# Side-chain changes in a helical minibinder against CheE

The site on chemotaxis protein CheE from Brevundimonas poses a problem of mixed chemistry: its helices expose leucines and tryptophans among acidic and basic side chains. A binder must cover the nonpolar patches while accommodating the charges beside them. All structures and binding effects described here are computational predictions, not experimental observations.

Target sequence: MSPRAPSVAFVPRNRLSKILSSLNRKAFAEHVEAAEREVERIAPVLGASIEGDVQALIRLCRQDEADIFAQSREIGWLALKIVESARLARRHELADAAEGVWEMIDALSARGVWHTEALRVHVEALLALTSEAGIDPAQRQVISRELLRMRAAVGAKDS

Starting binder, with three helices in 64 residues: MSDLDSSDAIEVLLIALVLSLDRTQPLTEDEAEAIAEAILEAYPDDPRPRRVARRVLFRARYRR

Predicted structure:
């Protein structure tokens, strides 16, 4: 296997580019260029955006269980934004933790599964992962694995 | 050979594409569903693009 030529990697993407061109009337190459410009545009503020979104998420999750549950949609939205920003910033363990929060919200709407304390643990881990100082790479990986095990144990992990 | 690097690159590209489309011309629910279906058809067994597709659907259904 040799991913030396982009053309082989584009066969599945040809369907995607056709759909995207239909929606926005752009060739696939123009969509890729626009995506690269979007990344360049937001790159300088990714760190600040992540910090702000994490702080907002912490404020929501420090409320009583009934209030947290009532705001589950906003929690999911903040988690989604953190996932996207962290993936673009190449902060994989941070993104995994935020995706775990999002998965727990999705599990509520998809399967009726809710576990407040597991959510709070994920949010505390997310806060710790946000600062980067004081957590080495091995510790970040341990956090990721333990969060995944917790989601599986409470029934919030999707396949 | 690094499947994780290839999967990460595809996920990052898909996230960037969705954000670019959504910023310039906000996606309708129908458009988001079409994009999510296209991602699932293109990458049926890769969990990272599949998770992007699920988040795209969430974005469109719960846009504030």
């Amino acid at each position: 296997m040799s991913p030396r030529a982009p053309s082989v990697a584009f066969v599945p993407r040809n369907r995607l580019s056709k759909i995207l061109s239909s929606l926005n009337r752009k060739a696939f190459a123009e969509h890729v260029e626009a995506a690269e410009r979007e990344v360049e545009r937001i790159a300088p503020v990714l760190g600040a955006s992540i910090e702000g979104d994490v702080q907002a998420l912490i404020r929501l999750c420090r409320q009583d269980e009934a209030d947290i549950f009532a705001q589950s949609r906003e929690i999911g939205w903040l988690a989604l934004k953190i996932v996207e920003s962290a993936r673009l910033a190449r902060r994989h363990e941070l993104a995994d933790a935020a995706e775990g929060v999002w998965e727990m919200i999705d599990a509520l709407s998809a399967r009726g599964v809710w576990h407040t304390e597991a959510l709070r643990v994920h949010v505390e881990a997310l806060l710790a992962l946000t600062s980067e100082a004081g957590i080495d790479p091995a510790q970040r990986q341990v956090i990721s694995r333990e969060l995944l095990r917790m989601r599986a144990a409470v029934g919030a992990k999707d396949s | 050979m690094s499947d994780l690097d290839s999967s990460d690159a595809i996920e990052v590209l898909l996230i960037a594409l969705v954000l670019s489309l959504d910023r310039t011309q906000p996606l309708t629910e129908d458009e988001a569903e079409a994009i999510a279906e296209a991602i699932l058809e293109a990458y049926p067994d890769d969990p990272r693009p599949r998770r992007v597709a699920r988040r795209v659907l969430f974005r469109a259904r719960y846009r504030r």

Each mutant is made from, and compared with, the best design so far, called the baseline. Residues belong to the binder unless attributed to the target.

## 1. A16S, Q25K, A38Y, E41D

At the start, A16 rests on target A35, Q25 grazes target N24, A38 contacts target L16 and I19, and E41 pairs with target R15. The predicted effect is strongly negative. S16 keeps its contact, K25 and D41 have none, and Y38 retains only target L16. Tyrosine may be too bulky here, though no change is tested alone.

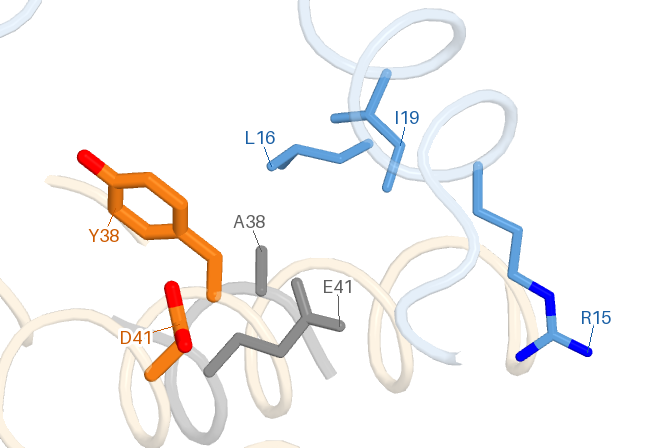
A38Y and E41D near target R15, L16 and I19, with old side chains gray, new ones orange and target residues blue. Here and below, any dashes link polar atoms that lie close in one sampled model; the discussion ignores those that don't recur across predictions.

## 2. L14Y, L17M, A34K, F58I

L14 and A34 hardly reach CheE, whereas L17 contacts target L20, H31 and A35, and F58 lies against target G76, W77, L80 and W102. The mutant comes out far behind in the prediction. The binder shifts, K34 meets target L16, and Y14 and M17 are unengaged. I58 keeps only target L80 and W102, suggesting that it underfills the ring's space.

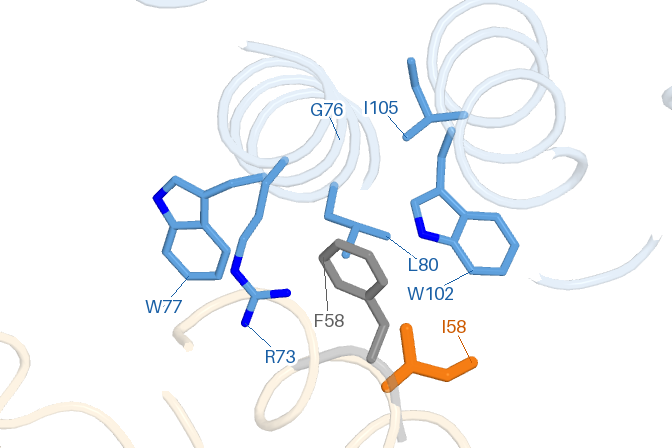
F58I among target G76, W77, L80 and W102.

## 3. E11L, L17K

E11 forms a salt bridge with target R87, and L17 covers target L20, H31 and A35. Predicted affinity is much lower. No reliable bound arrangement emerges, so the new contacts are unknown. Removing an ion pair and placing charge on a largely nonpolar patch could both contribute.

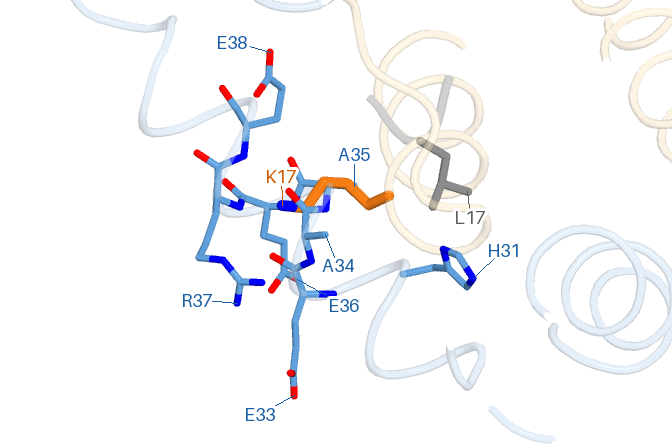
L17K, overlaid on the baseline pose, near target H31, A35 and E38.

## 4. E41D, A42K, R48K, R54H

E41 pairs with target R15, A42 skims target P12, and R48 sits near target R87. R54 lies on target W102 and bridges to target D106 and D158. The combination is computed to be highly unfavorable. The binder moves and K42 reaches target L23, but D41 and K48 lack contacts. Short, mostly neutral H54 loses both salt bridges, a plausible cost.

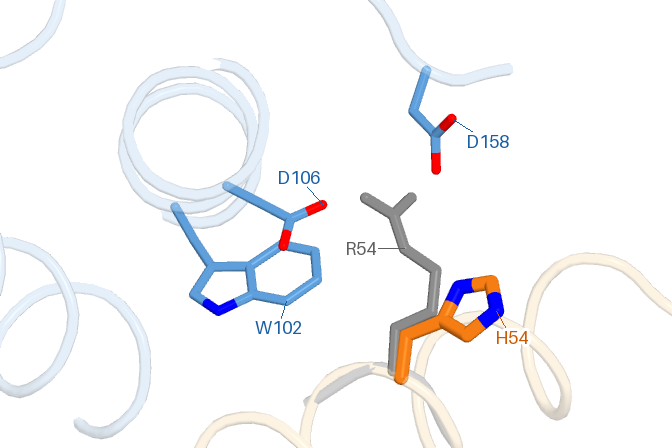
R54H beside target W102, D106 and D158.

## 5. D3E, L13F, F58W, Y62H

D3 and L13 have no stable partners, F58 occupies the patch between target W77 and W102, and Y62 contacts target R73. Predicted affinity is higher, and this mutant becomes the baseline. E3 stays free, F13 meets target F10 and V32, W58 adds target D106, and H62 gains a backbone hydrogen bond with target W77. Larger rings at 13 and 58 may cover more surface, but credit cannot be divided.

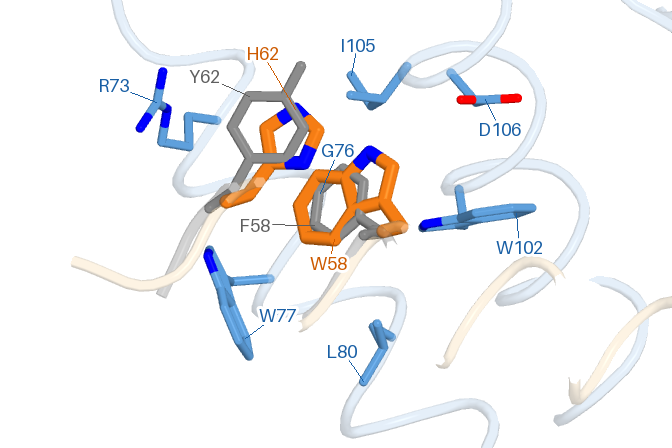
F58W and Y62H with target R73, W77, L80, W102 and D106.

## 6. V12L, E41I, R55L, R64D

V12 brushes target L88, while E41 and R64 pair with target R15 and E74, respectively. R55 spans target L80, V83 and W102 and bridges to target E99. The prediction puts this mutant well behind. In a shifted pose, L12 contacts target L88 and L55 keeps target L80 and W102. All three salt bridges vanish, and losing the two arginines probably matters.

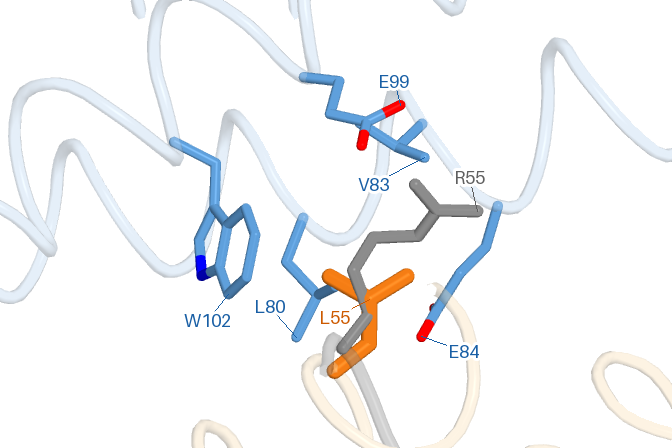
R55L among target L80, V83, E99 and W102.

## 7. L17P, L21I, E41R, Y43V

L17 contacts target L20 and H31, L21 meets target L23, E41 pairs with target R15, and Y43 grazes target P12. A large negative effect is predicted. The binder repositions, with I21 on target I19 and the other three disengaged. Proline likely distorts the first helix, and R41 may repel target R15.

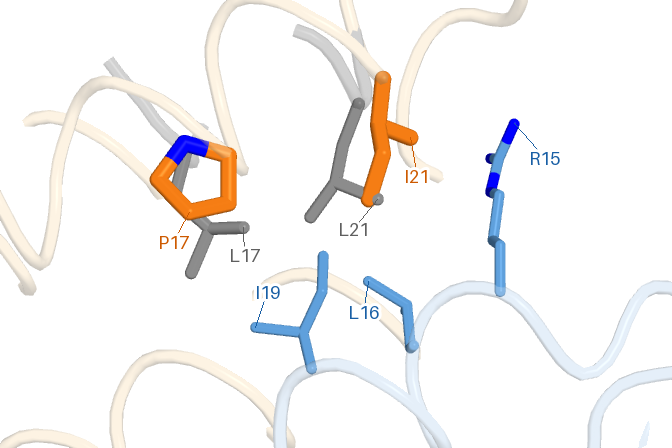
L17P and L21I near target R15, L16 and I19, with the baseline overlaid on the mutant pose.

## 8. A38L, R55W

A38 sits against target R15 and L16, and R55 combines nonpolar contacts with a salt bridge to target E99. The pair is computed to be unfavorable. L38 contacts target K18 and I19 instead. W55 keeps the arginine's neighbors and adds target E84, but cannot form an ion pair. Lost charge or crowding at 38 may outweigh the added coverage.

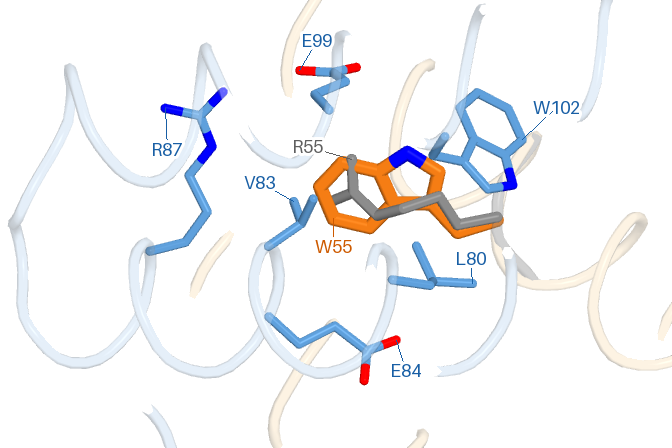
R55W among target L80, V83, E84, E99 and W102.

## 9. D8E, E41A

D8 pairs with target R90, and E41 with target R15. Predicted affinity is essentially unchanged, and the baseline stays. The longer E8 keeps its bridge and hydrogen-bonds to target H92, while A41 loses contact. Either the bridge at 41 is worth little or the changes offset each other.

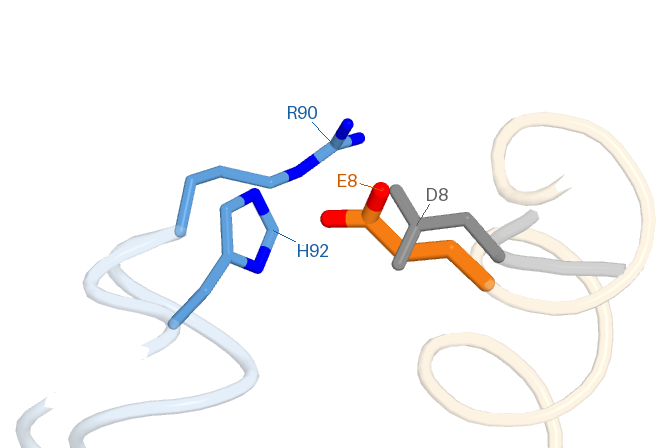
D8E beside target R90 and H92.

## 10. M1L, A60G

Neither M1, at the amino terminus, nor A60, in the third helix, has steady contact with CheE. The mutant comes out ahead in the prediction and becomes the baseline. Neither new residue engages the target, and a few contacts elsewhere lapse, including that of R55 with target L80. The contacts do not explain the gain.

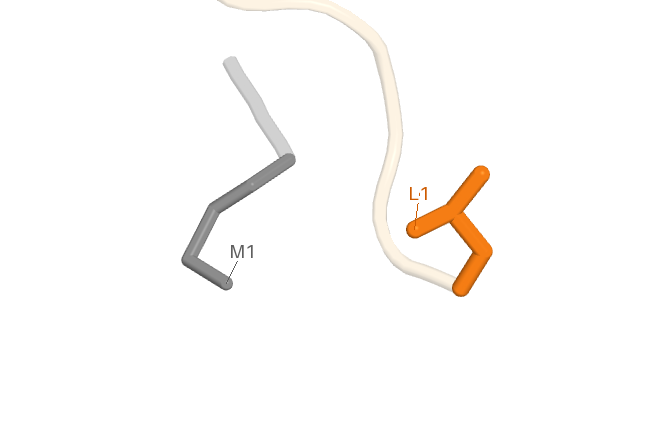
M1L, with the previous baseline overlaid on the mutant pose and no target residue close enough to draw.

## 11. I15K, E31N, A42P, R59K

I15 nestles against target E84, R87 and L88, and R59 lies on target W77 and L80 while bridging to target E84. E31 and A42 are now free. The predicted effect is sharply negative. The pose moves, although K59 preserves the arginine's contacts. K15 pairs with target E84 but abandons target R87 and L88. That lost packing, or proline straining the second helix, may be responsible.

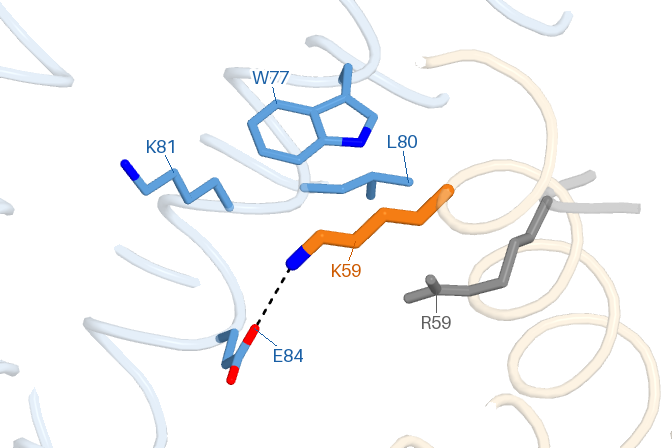
R59K with target W77, L80 and E84.

## 12. E31D, L40E

E31 and L40, both in the second helix, lack lasting target contacts. The mutant comes out level in the prediction and is not kept. D31 and E40 are also unengaged, which probably explains the tolerance.

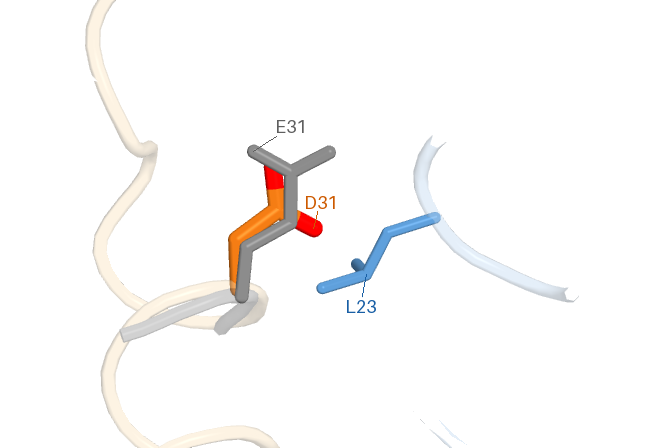
E31D near target L23.

## 13. D8E, E31D

In this baseline D8 only skims target H92, and E31 has no partner. The predicted effect is neutral, so neither change is retained. E8 bridges to target R90 and D31 touches target L23. These peripheral contacts apparently add little.

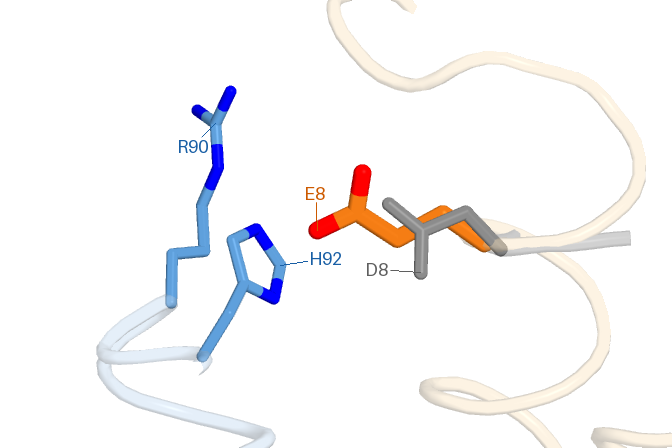
D8E near target R90 and H92.

## 14. A38R, R50K, R51E, R64I

A38 contacts target L16, and R50 grazes target S159. R51 pairs with target E99 near target R87, while R64 pairs with target E74 and touches target W77. Predicted affinity is lower. The binder shifts, placing R38 on target L20 and L23. K50 is free, I64 keeps only target W77, and E51 loses its bridge. Weaker charge matching is a likely cause, as is bulk at 38.

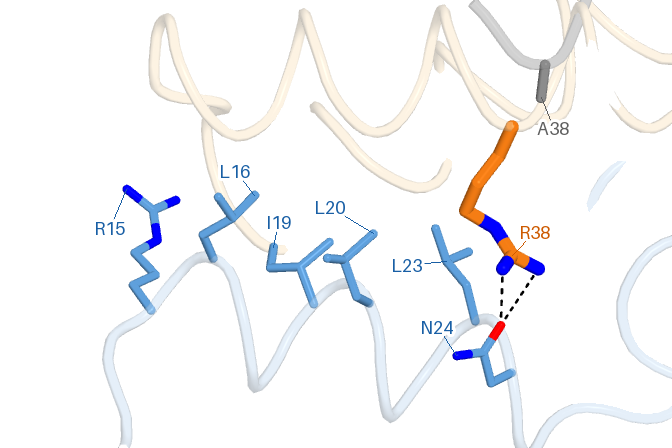
A38R among target L16, I19, L20 and L23.

## 15. S20A, E41A

S20 rests on target A34 and E38, and E41 on target R15. The combination is computed to be neutral and is set aside. Despite a shift in pose, A20 keeps both contacts, while A41 has none. The serine hydroxyl and the glutamate both appear dispensable.

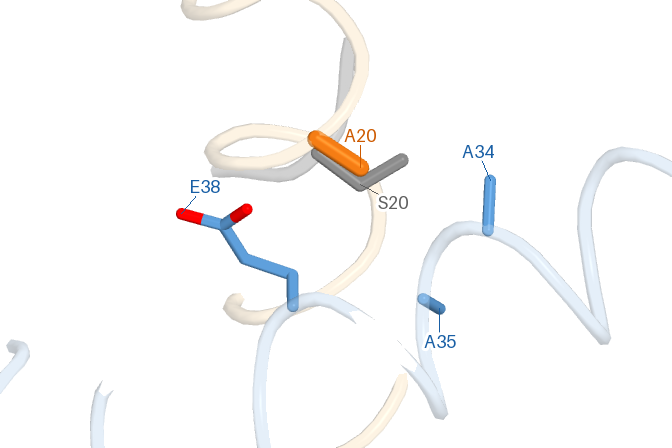
S20A against target A34, A35 and E38.

## 16. L14G, I35V

L14 and I35 make only glancing contact with target L16 and I19, respectively. In the prediction, this mutant falls far behind. G14 is unengaged, V35 grazes target L16, L20 and L23, and the displaced binder loses the bridge from E11 to target R87. Glycine may destabilize the first helix, and both smaller residues could loosen the binder's core.

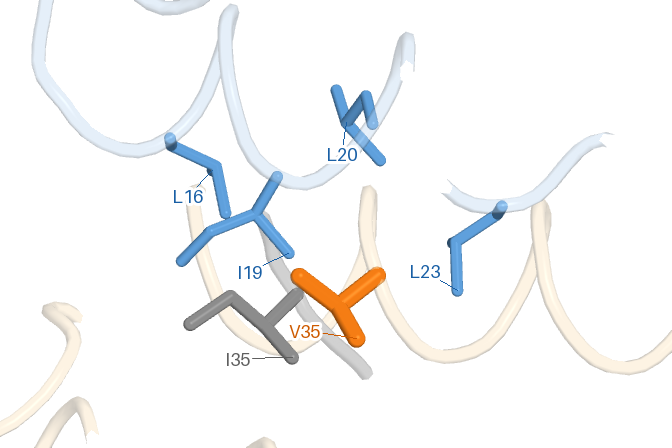
I35V near target L16, I19, L20 and L23.

## What the predictions favor against CheE

The best design is mutant 10, which carries M1L, D3E, L13F, F58W, A60G and Y62H and has a confidently modelled interface.

Final sequence: LSELDSSDAIEVFLIALVLSLDRTQPLTEDEAEAIAEAILEAYPDDPRPRRVARRVLWRGRHRR

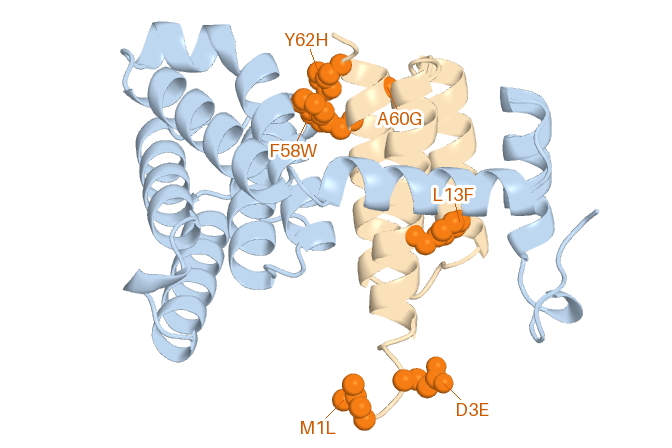
The final complex, with the target pale blue, the binder pale orange and side chains that differ from the start as orange spheres.

Because changes come in groups, preferences at single positions are inferences. In the third helix, the predictions favor a large aromatic at 58, against target W77, L80 and W102, with histidine at 62 near target R73. Arginines at 51, 54, 55, 59 and 64 surround this patch, pairing with target E74, E84, E99, D106 and D158.

In the first helix, they favor nonpolar F13 on target V32, I15 on target L88 and L17 on target H31, with acidic E11 opposite target R87. Alanine suits position 38, beside target L16, where every larger replacement belongs to a mutant with lower predicted affinity. Positions 8, 20, 31 and 40 tolerate the changes tried, and 41 accepts alanine.

The predictions argue against removing the charges at 51, 54, 55 and 64, putting lysine at 15 or 17, introducing helical prolines, and trimming L14 and I35 together.